Mutations at the interface of an antibody Fv with acylphosphatase

The binder, an antibody Fv, covered several β-strands of acylphosphatase from Oleidesulfovibrio, together with neighboring loops and the C-terminus. This surface mixed charged side chains with aromatic and aliphatic ones. All structures and outcomes were computed, and binding was never measured.

Target sequence: MKSLHLIVTGNVEQGYFLAWVYDHAVVLGLNGWVRRIETGRAELLAQGNDGGLEKLKVLLKQGGPATGILDVKAAWIDYDTVYDGFEMR

Starting Fv: VH: DVQLVESGGGLVQPGGSRKLSCSASGFTISKSEMHWVRQAPEKGLEWVAYISLGEGFVYYADTVKGRFTISRDDPKNTLFLQMTSLRSEDTAMYYCVRNRRFANGESSYFWGQGTTLTVSS VL: DIVMTQATSSVPVTPGESVSISCRSSKSLQLANGNAPLYWFLQRPGQSPQLLIYRASNRYSGVPDRFSGSGSGTAFTLTISRLEAEDVGVYYCMQDSEAPYTFGAGTKLELK

The predicted pose of the binder on its target:
Amino acid sequence: MKSLHLIVTGNVEQGYFLAWVYDHAVVLGLNGWVRRIETGRAELLAQGNDGGLEKLKVLLKQGGPATGILDVKAAWIDYDTVYDGFEMR
Amino acid sequence: DVQLVESGGGLVQPGGSRKLSCSASGFTISKSEMHWVRQAPEKGLEWVAYISLGEGFVYYADTVKGRFTISRDDPKNTLFLQMTSLRSEDTAMYYCVRNRRFANGESSYFWGQGTTLTVSS
Amino acid sequence: DIVMTQATSSVPVTPGESVSISCRSSKSLQLANGNAPLYWFLQRPGQSPQLLIYRASNRYSGVPDRFSGSGSGTAFTLTISRLEAEDVGVYYCMQDSEAPYTFGAGTKLELK
């Protein structure tokens, strides 16, 4: 229900960015998905407890897998799809 | 049931402006990816613009960047395409398209019936 | 931009036959988890496009099982077994791996 929508700008084209997000989302007990939408931009929709969601947002704003993240736009949304796992899409 | 109804097409002179509308029902527009896709006469499909769910990040094809603006009015559940500096190559059927990404991995691209724009002198 | 190529523009068909339609991408659509964001749409005469296949090989809900998708990486195929007269129209492949999202030029199936 309460969901975090993120747009991440920077070096997200490396093969490891999506896998990094996947691995951290699983460790934090989060559900949802991550996808690349264009050169230098990725989109996430994440669901879970507020602590896990905030930690994921902080990790991304601090640079994610590397210091190549330039910007993280985040919005809380009332989303009507409930995910039961986290997936790279 | 999900329904998308486009409107606002018609005949426009080169250099002119036009605003297309897409009324959505059966779902909340801000909770879906919304797109405009066009099809020129006797040609294939060309993606035009995208607005993300939530706060509405926007994205444009290079062929329309700087001339077209995608937007939505969430209280009215309506998607728009504001077009300016229209050219003859903008002549097409314009489709409003919804994508929803389901939990089972399914991605549902649902298309409206389209509205025709003709740019001609 | 990722270029989507459907080399065949038109195929004359007879009901009951099997038909395959090819689509190639200019770069790999393969994700690390093995999925590919590749879609197939059918546009019947006078109608808007409708989704047939998502993620290269998955039938969308309500699509008959005579439609199947296959392929990975840069090469994809839509197969229609035991074709019916209602299957005529233009078939498009599309990628949503990265913007701009791009379509193939289309492959038209026509009764002969």

Binder residues carry the prefix H: (heavy chain) or L: (light chain), and unprefixed residues belong to the target. Numbering runs sequentially along each chain. Each candidate was made from, and compared with, the best design so far, called the parent.

The first candidate carried H:E33H in CDR-H1, where the glutamate formed a salt bridge with R35 and lay near the like-charged E43. It was predicted to bind worse and could not be placed reliably on the target. Histidine is shorter and mostly neutral, so losing the pairing with R35 probably outweighed any relief from E43.

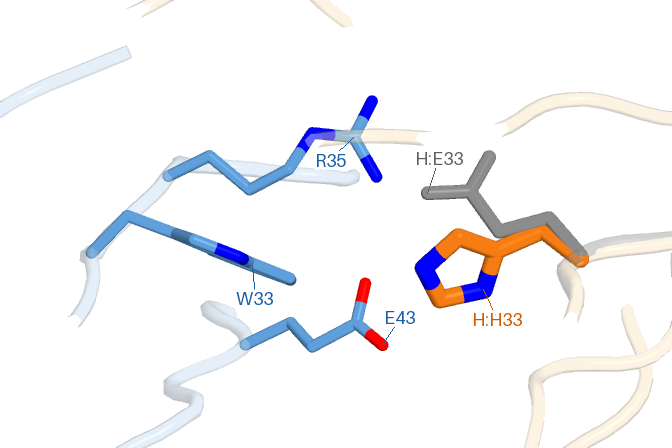
H:E33H laid onto the parent's pose near W33, R35 and E43, with the old side chain gray, the new one orange and target residues blue. Throughout, dashed lines are the polar contacts of just the one model drawn; a bond that most other predictions lack is treated as absent in the text.

H:K31M in CDR-H1 was combined with H:G105E in CDR-H3. The lysine lay against D78 and Y79 and hydrogen-bonded to the D78 backbone, while the glycine grazed E87 and R89. The pair was predicted to bind worse, with an uncertain pose. Removing a positive charge near D78 or adding a negative one near E87 could have been responsible.

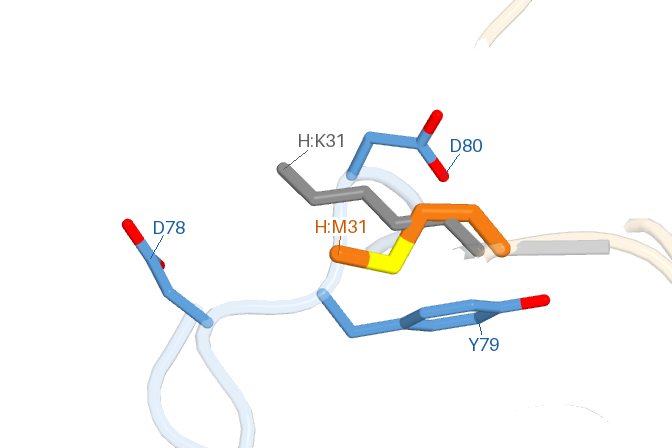
H:K31M with D78, Y79 and D80.

L:L31V shortened a CDR-L1 leucine that rested against R89. Predicted binding worsened, and no dependable pose emerged. Valine may have lacked the reach to cover the arginine's aliphatic stem.

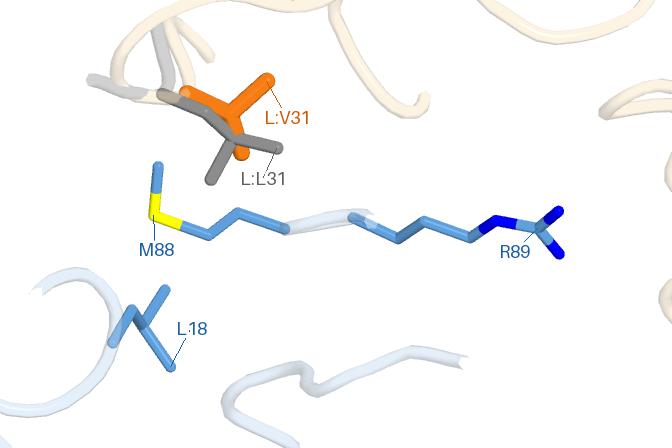
L:L31V with L18, M88 and R89.

Next came H:E55Q with H:A103N. The CDR-H2 glutamate contacted A75, and the CDR-H3 alanine touched Y83 and hydrogen-bonded to R89 through its backbone. This candidate was predicted to bind about as well as the parent. The glutamine added hydrogen bonds to H5 and the K73 backbone, the asparagine bonded to D84 instead of R89, and H:L53 reached Y79. The new polar bonds may only have repaid the cost of displacing water.

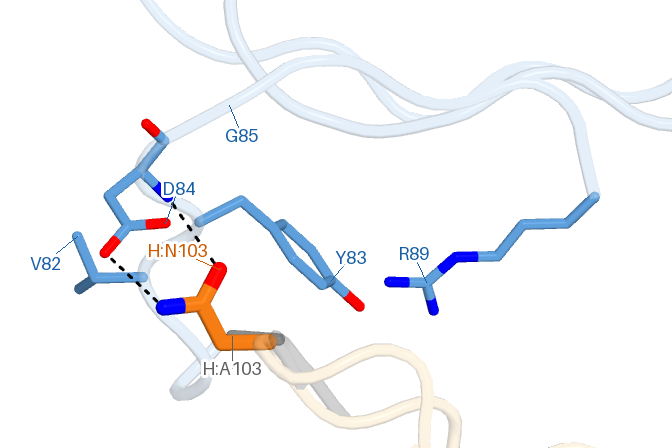
H:A103N with V82, Y83, D84, G85 and R89.

In CDR-L3, L:Y101L replaced a tyrosine that hydrogen-bonded to R35. The candidate was predicted to bind worse, and its placement was unreliable. Leucine offers neither a hydroxyl nor a broad ring, and either could have mattered here.

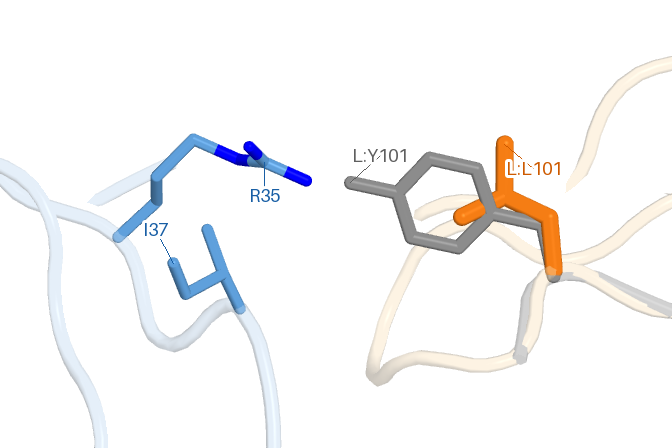
L:Y101L laid onto the parent's pose near R35 and I37.

L:S97L enlarged a serine in the same loop that only brushed R36 and I37. Predicted binding was essentially unchanged. The leucine made only marginal contact with R36, suggesting that its added bulk went largely unused, although H:Y59 now touched R41.

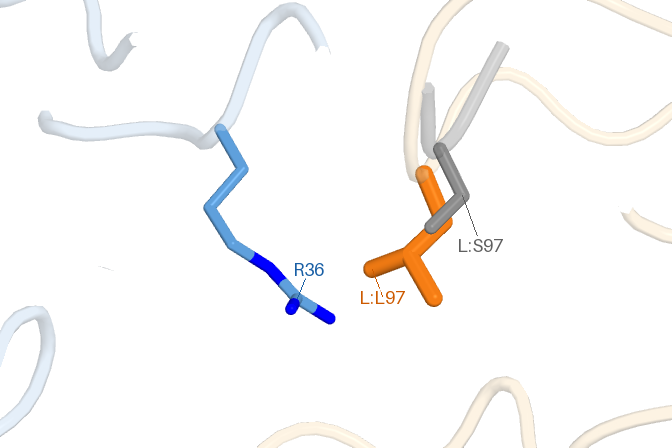
L:S97L with R36.

L:N33R replaced a CDR-L1 asparagine that lay against M88 and hydrogen-bonded to its backbone. The prediction stayed level with the parent. The arginine still contacted M88, reached Y22 and formed a salt bridge with D23. These gains may have been offset by the lost backbone bond and by L:R55 approaching the like-charged R89.

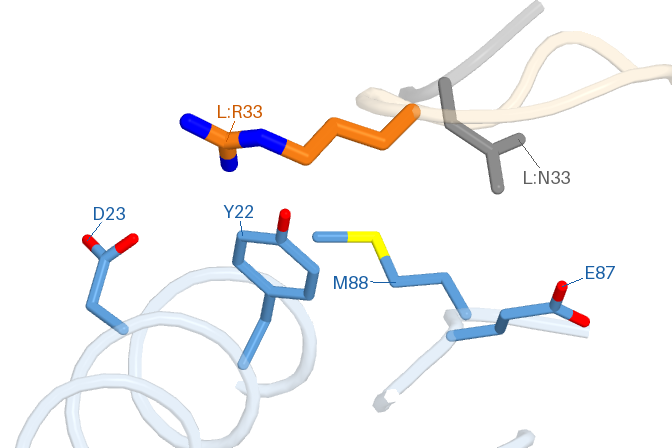
L:N33R with Y22, D23, E87 and M88.

L:D96G and L:S97W altered adjacent CDR-L3 residues: an aspartate whose backbone bonded to R35, and the serine skimming R36 and I37. Together they were predicted to bind about the same. The glycine held no lasting contact, the tryptophan leaned on R36, and H:K31 met D80. Losses and gains may have balanced, or neither position mattered much.

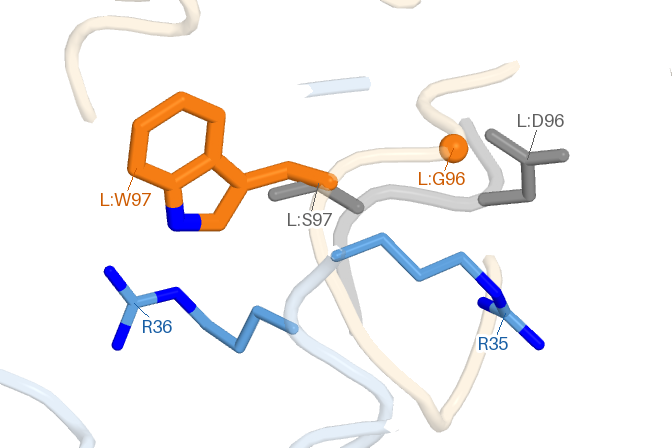
L:S97W and L:D96G with R35 and R36.

H:A103P revisited the alanine that touched Y83 and bonded to R89 through its backbone. It made no appreciable difference to predicted binding. Proline preserved both interactions and added contact with T81, so the loop apparently tolerated a rigid residue without profiting from it.

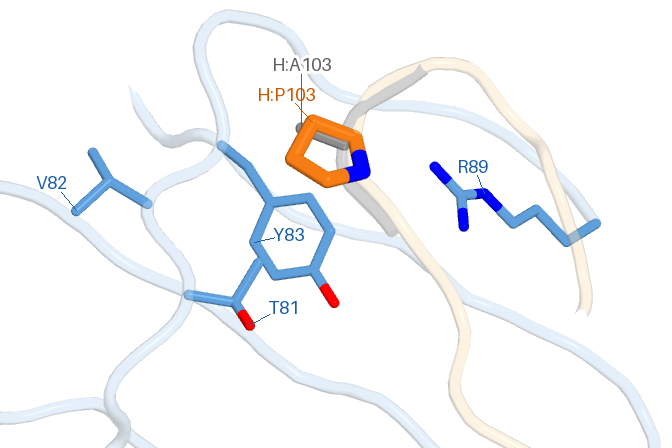
H:A103P with T81, V82, Y83 and R89.

H:F57T removed a CDR-H2 ring that sat against I7 and K73. The candidate was predicted to bind much like the parent. Threonine came only into slight contact with I7 and R41, which suggested that the phenylalanine's packing had contributed little.

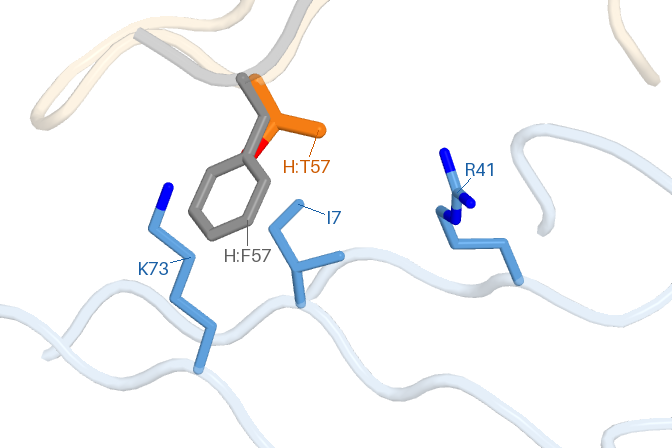
H:F57T with I7, R41 and K73.

H:R100N replaced a CDR-H3 arginine that formed a salt bridge with D80 and a hydrogen bond with T81. Predicted binding held steady. The asparagine merely grazed Y79, but H:K31 took up a salt bridge with D80, plausibly compensating. Elsewhere, H:Y59 touched R41 and L:R55 drew near R89. The starting design was still the parent.

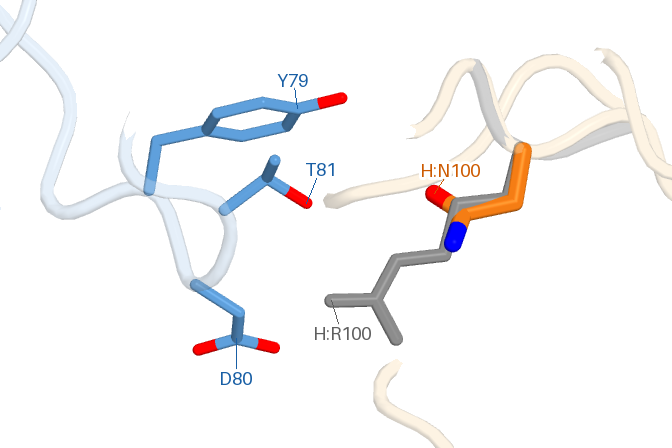
H:R100N with Y79, D80 and T81.

H:F57Y was paired with H:F102G. The CDR-H2 phenylalanine contacted I7 and K73, whereas the CDR-H3 phenylalanine bonded to R89 through its backbone. This candidate was predicted to bind far better and became the parent. The tyrosine nestled against I7, I37 and R41 and hydrogen-bonded to E38 and R41. The glycine kept the backbone bond to R89 and H:E106 added another, while H:R100 lost its bridge to D80 and H:A103 left Y83. Tyrosine plausibly suited a patch that was both hydrophobic and polar, and glycine may have let CDR-H3 settle differently, but neither mutation was tested alone.

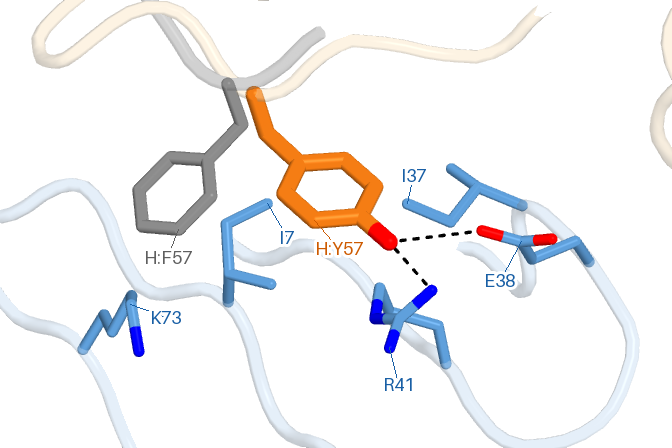
H:F57Y with I7, I37, E38, R41 and K73.

On this parent, H:N104T changed a CDR-H3 asparagine in glancing contact with E87 and R89. The result was predicted to bind worse. The threonine only skirted R89, and H:E106 lost its backbone bond to that residue, although H:R100 regained D80 and L:N35 bonded to E87. These contacts did not clearly explain the decline; a β-branched residue may have fitted the loop's shape poorly.

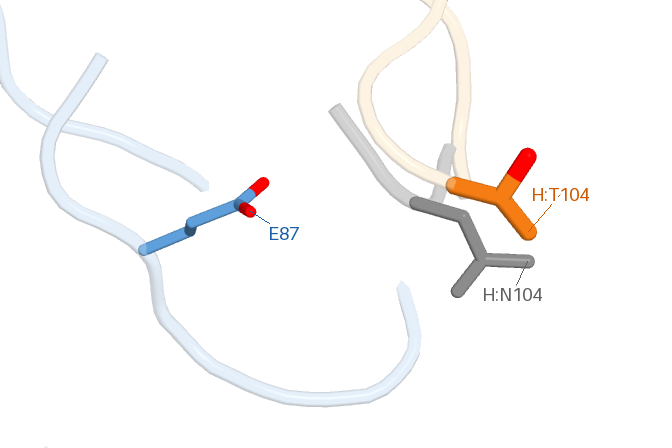
H:N104T with E87.

H:R101F replaced a CDR-H3 arginine that lay against W33 and the like-charged R35 and bonded to Y83 through its backbone. The mutant was predicted to bind better and was carried forward. Phenylalanine retained the W33 contact and the Y83 bond and also met E87 and R89. H:E33 gained a salt bridge with R89, and H:R100 recovered its bridge to D80, while the backbone bonds from H:G102 and H:E106 to R89 and from L:D96 to R35 disappeared. A neutral ring probably filled this site without the repulsion an arginine faced among the target's own arginines.

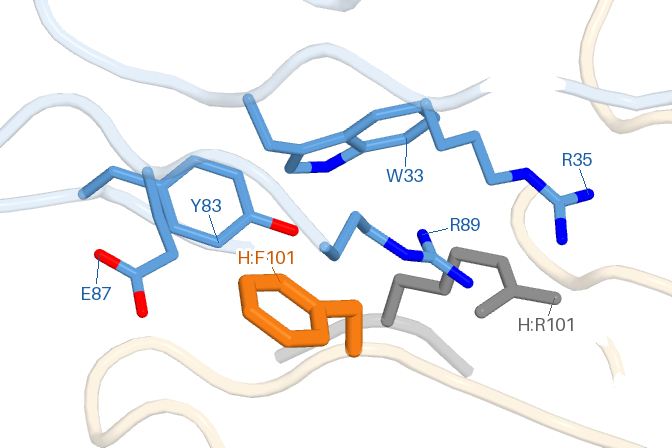
H:R101F with W33, R35, Y83, E87 and R89.

H:Y59I exchanged a CDR-H2 tyrosine that rested on E38. Predicted binding improved, and this candidate became the parent. Isoleucine contacted both I37 and E38, and L:Y101 moved its hydrogen bond from R35 to the I37 backbone. The compact aliphatic side chain probably fitted more closely against I37.

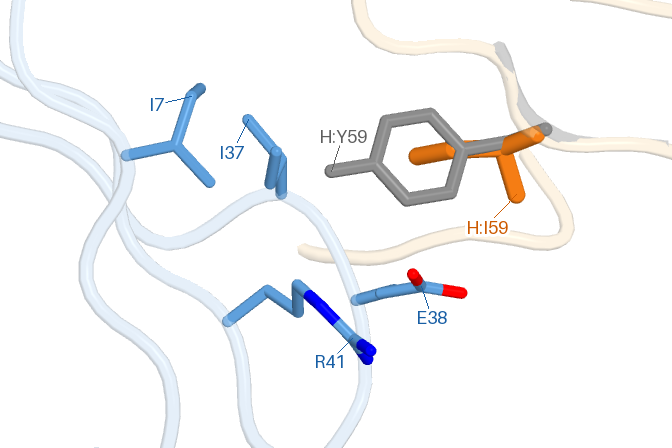
H:Y59I with I7, I37, E38 and R41.

H:G54F and H:E55Y introduced neighboring rings into CDR-H2, where the glycine had scarcely reached I77 and the glutamate had contacted A75. The pair was predicted to bind far worse. The phenylalanine lay against H5, A75 and I77, the new tyrosine met I7 and K73, and L:D96 regained its backbone bond to R35. However, H:Y57 lost I7 and H:Y50 lost a hydrogen bond to R35. The added bulk may have displaced established contacts, or the loop may have needed glycine's flexibility.

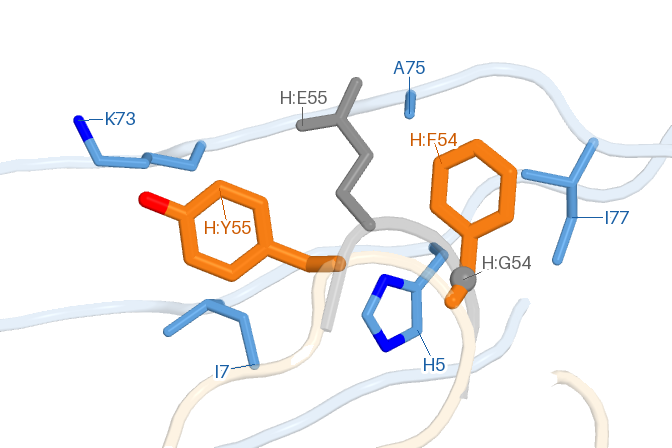
H:G54F and H:E55Y with H5, I7, K73, A75 and I77.

The best design combined H:F57Y, H:Y59I, H:R101F and H:F102G. It was predicted to bind far better than the starting Fv, with a confidently modelled interface.

Final Fv: VH: DVQLVESGGGLVQPGGSRKLSCSASGFTISKSEMHWVRQAPEKGLEWVAYISLGEGYVIYADTVKGRFTISRDDPKNTLFLQMTSLRSEDTAMYYCVRNRFGANGESSYFWGQGTTLTVSS VL: DIVMTQATSSVPVTPGESVSISCRSSKSLQLANGNAPLYWFLQRPGQSPQLLIYRASNRYSGVPDRFSGSGSGTAFTLTISRLEAEDVGVYYCMQDSEAPYTFGAGTKLELK

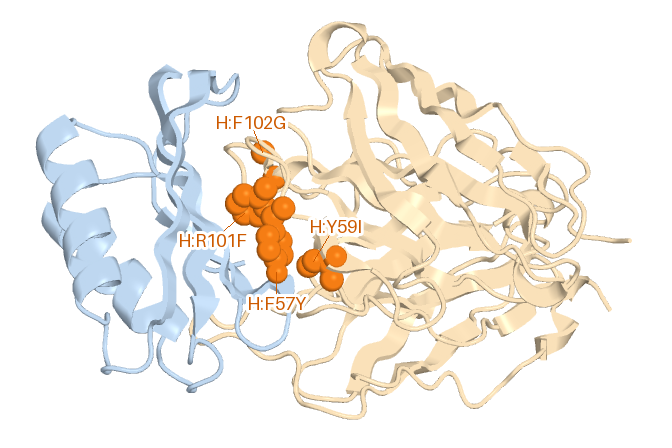
The final complex, with the target pale blue, the binder pale orange and side chains that differ from the start as orange spheres.

The predictions favored an acidic residue at H:33 to pair with R35 and R89, and a neutral aromatic at H:101 against W33, E87 and R89. Around I7, I37, E38 and R41, they favored a compact hydrophobic residue at H:59 and a ring able to hydrogen-bond at H:57, the latter tested only together with glycine at H:102. They also supported keeping leucine at L:31 against R89, tyrosine at L:101 beside R35 and I37, and asparagine at H:104. Positions H:100, H:103, L:33 and L:97 tolerated substitution in the starting design, and new contacts there brought no predicted gain. The features to avoid were a positive charge beside R35, loss of the acid that paired with it, smaller side chains at L:31 or L:101, and bulky rings at H:54 and H:55 together.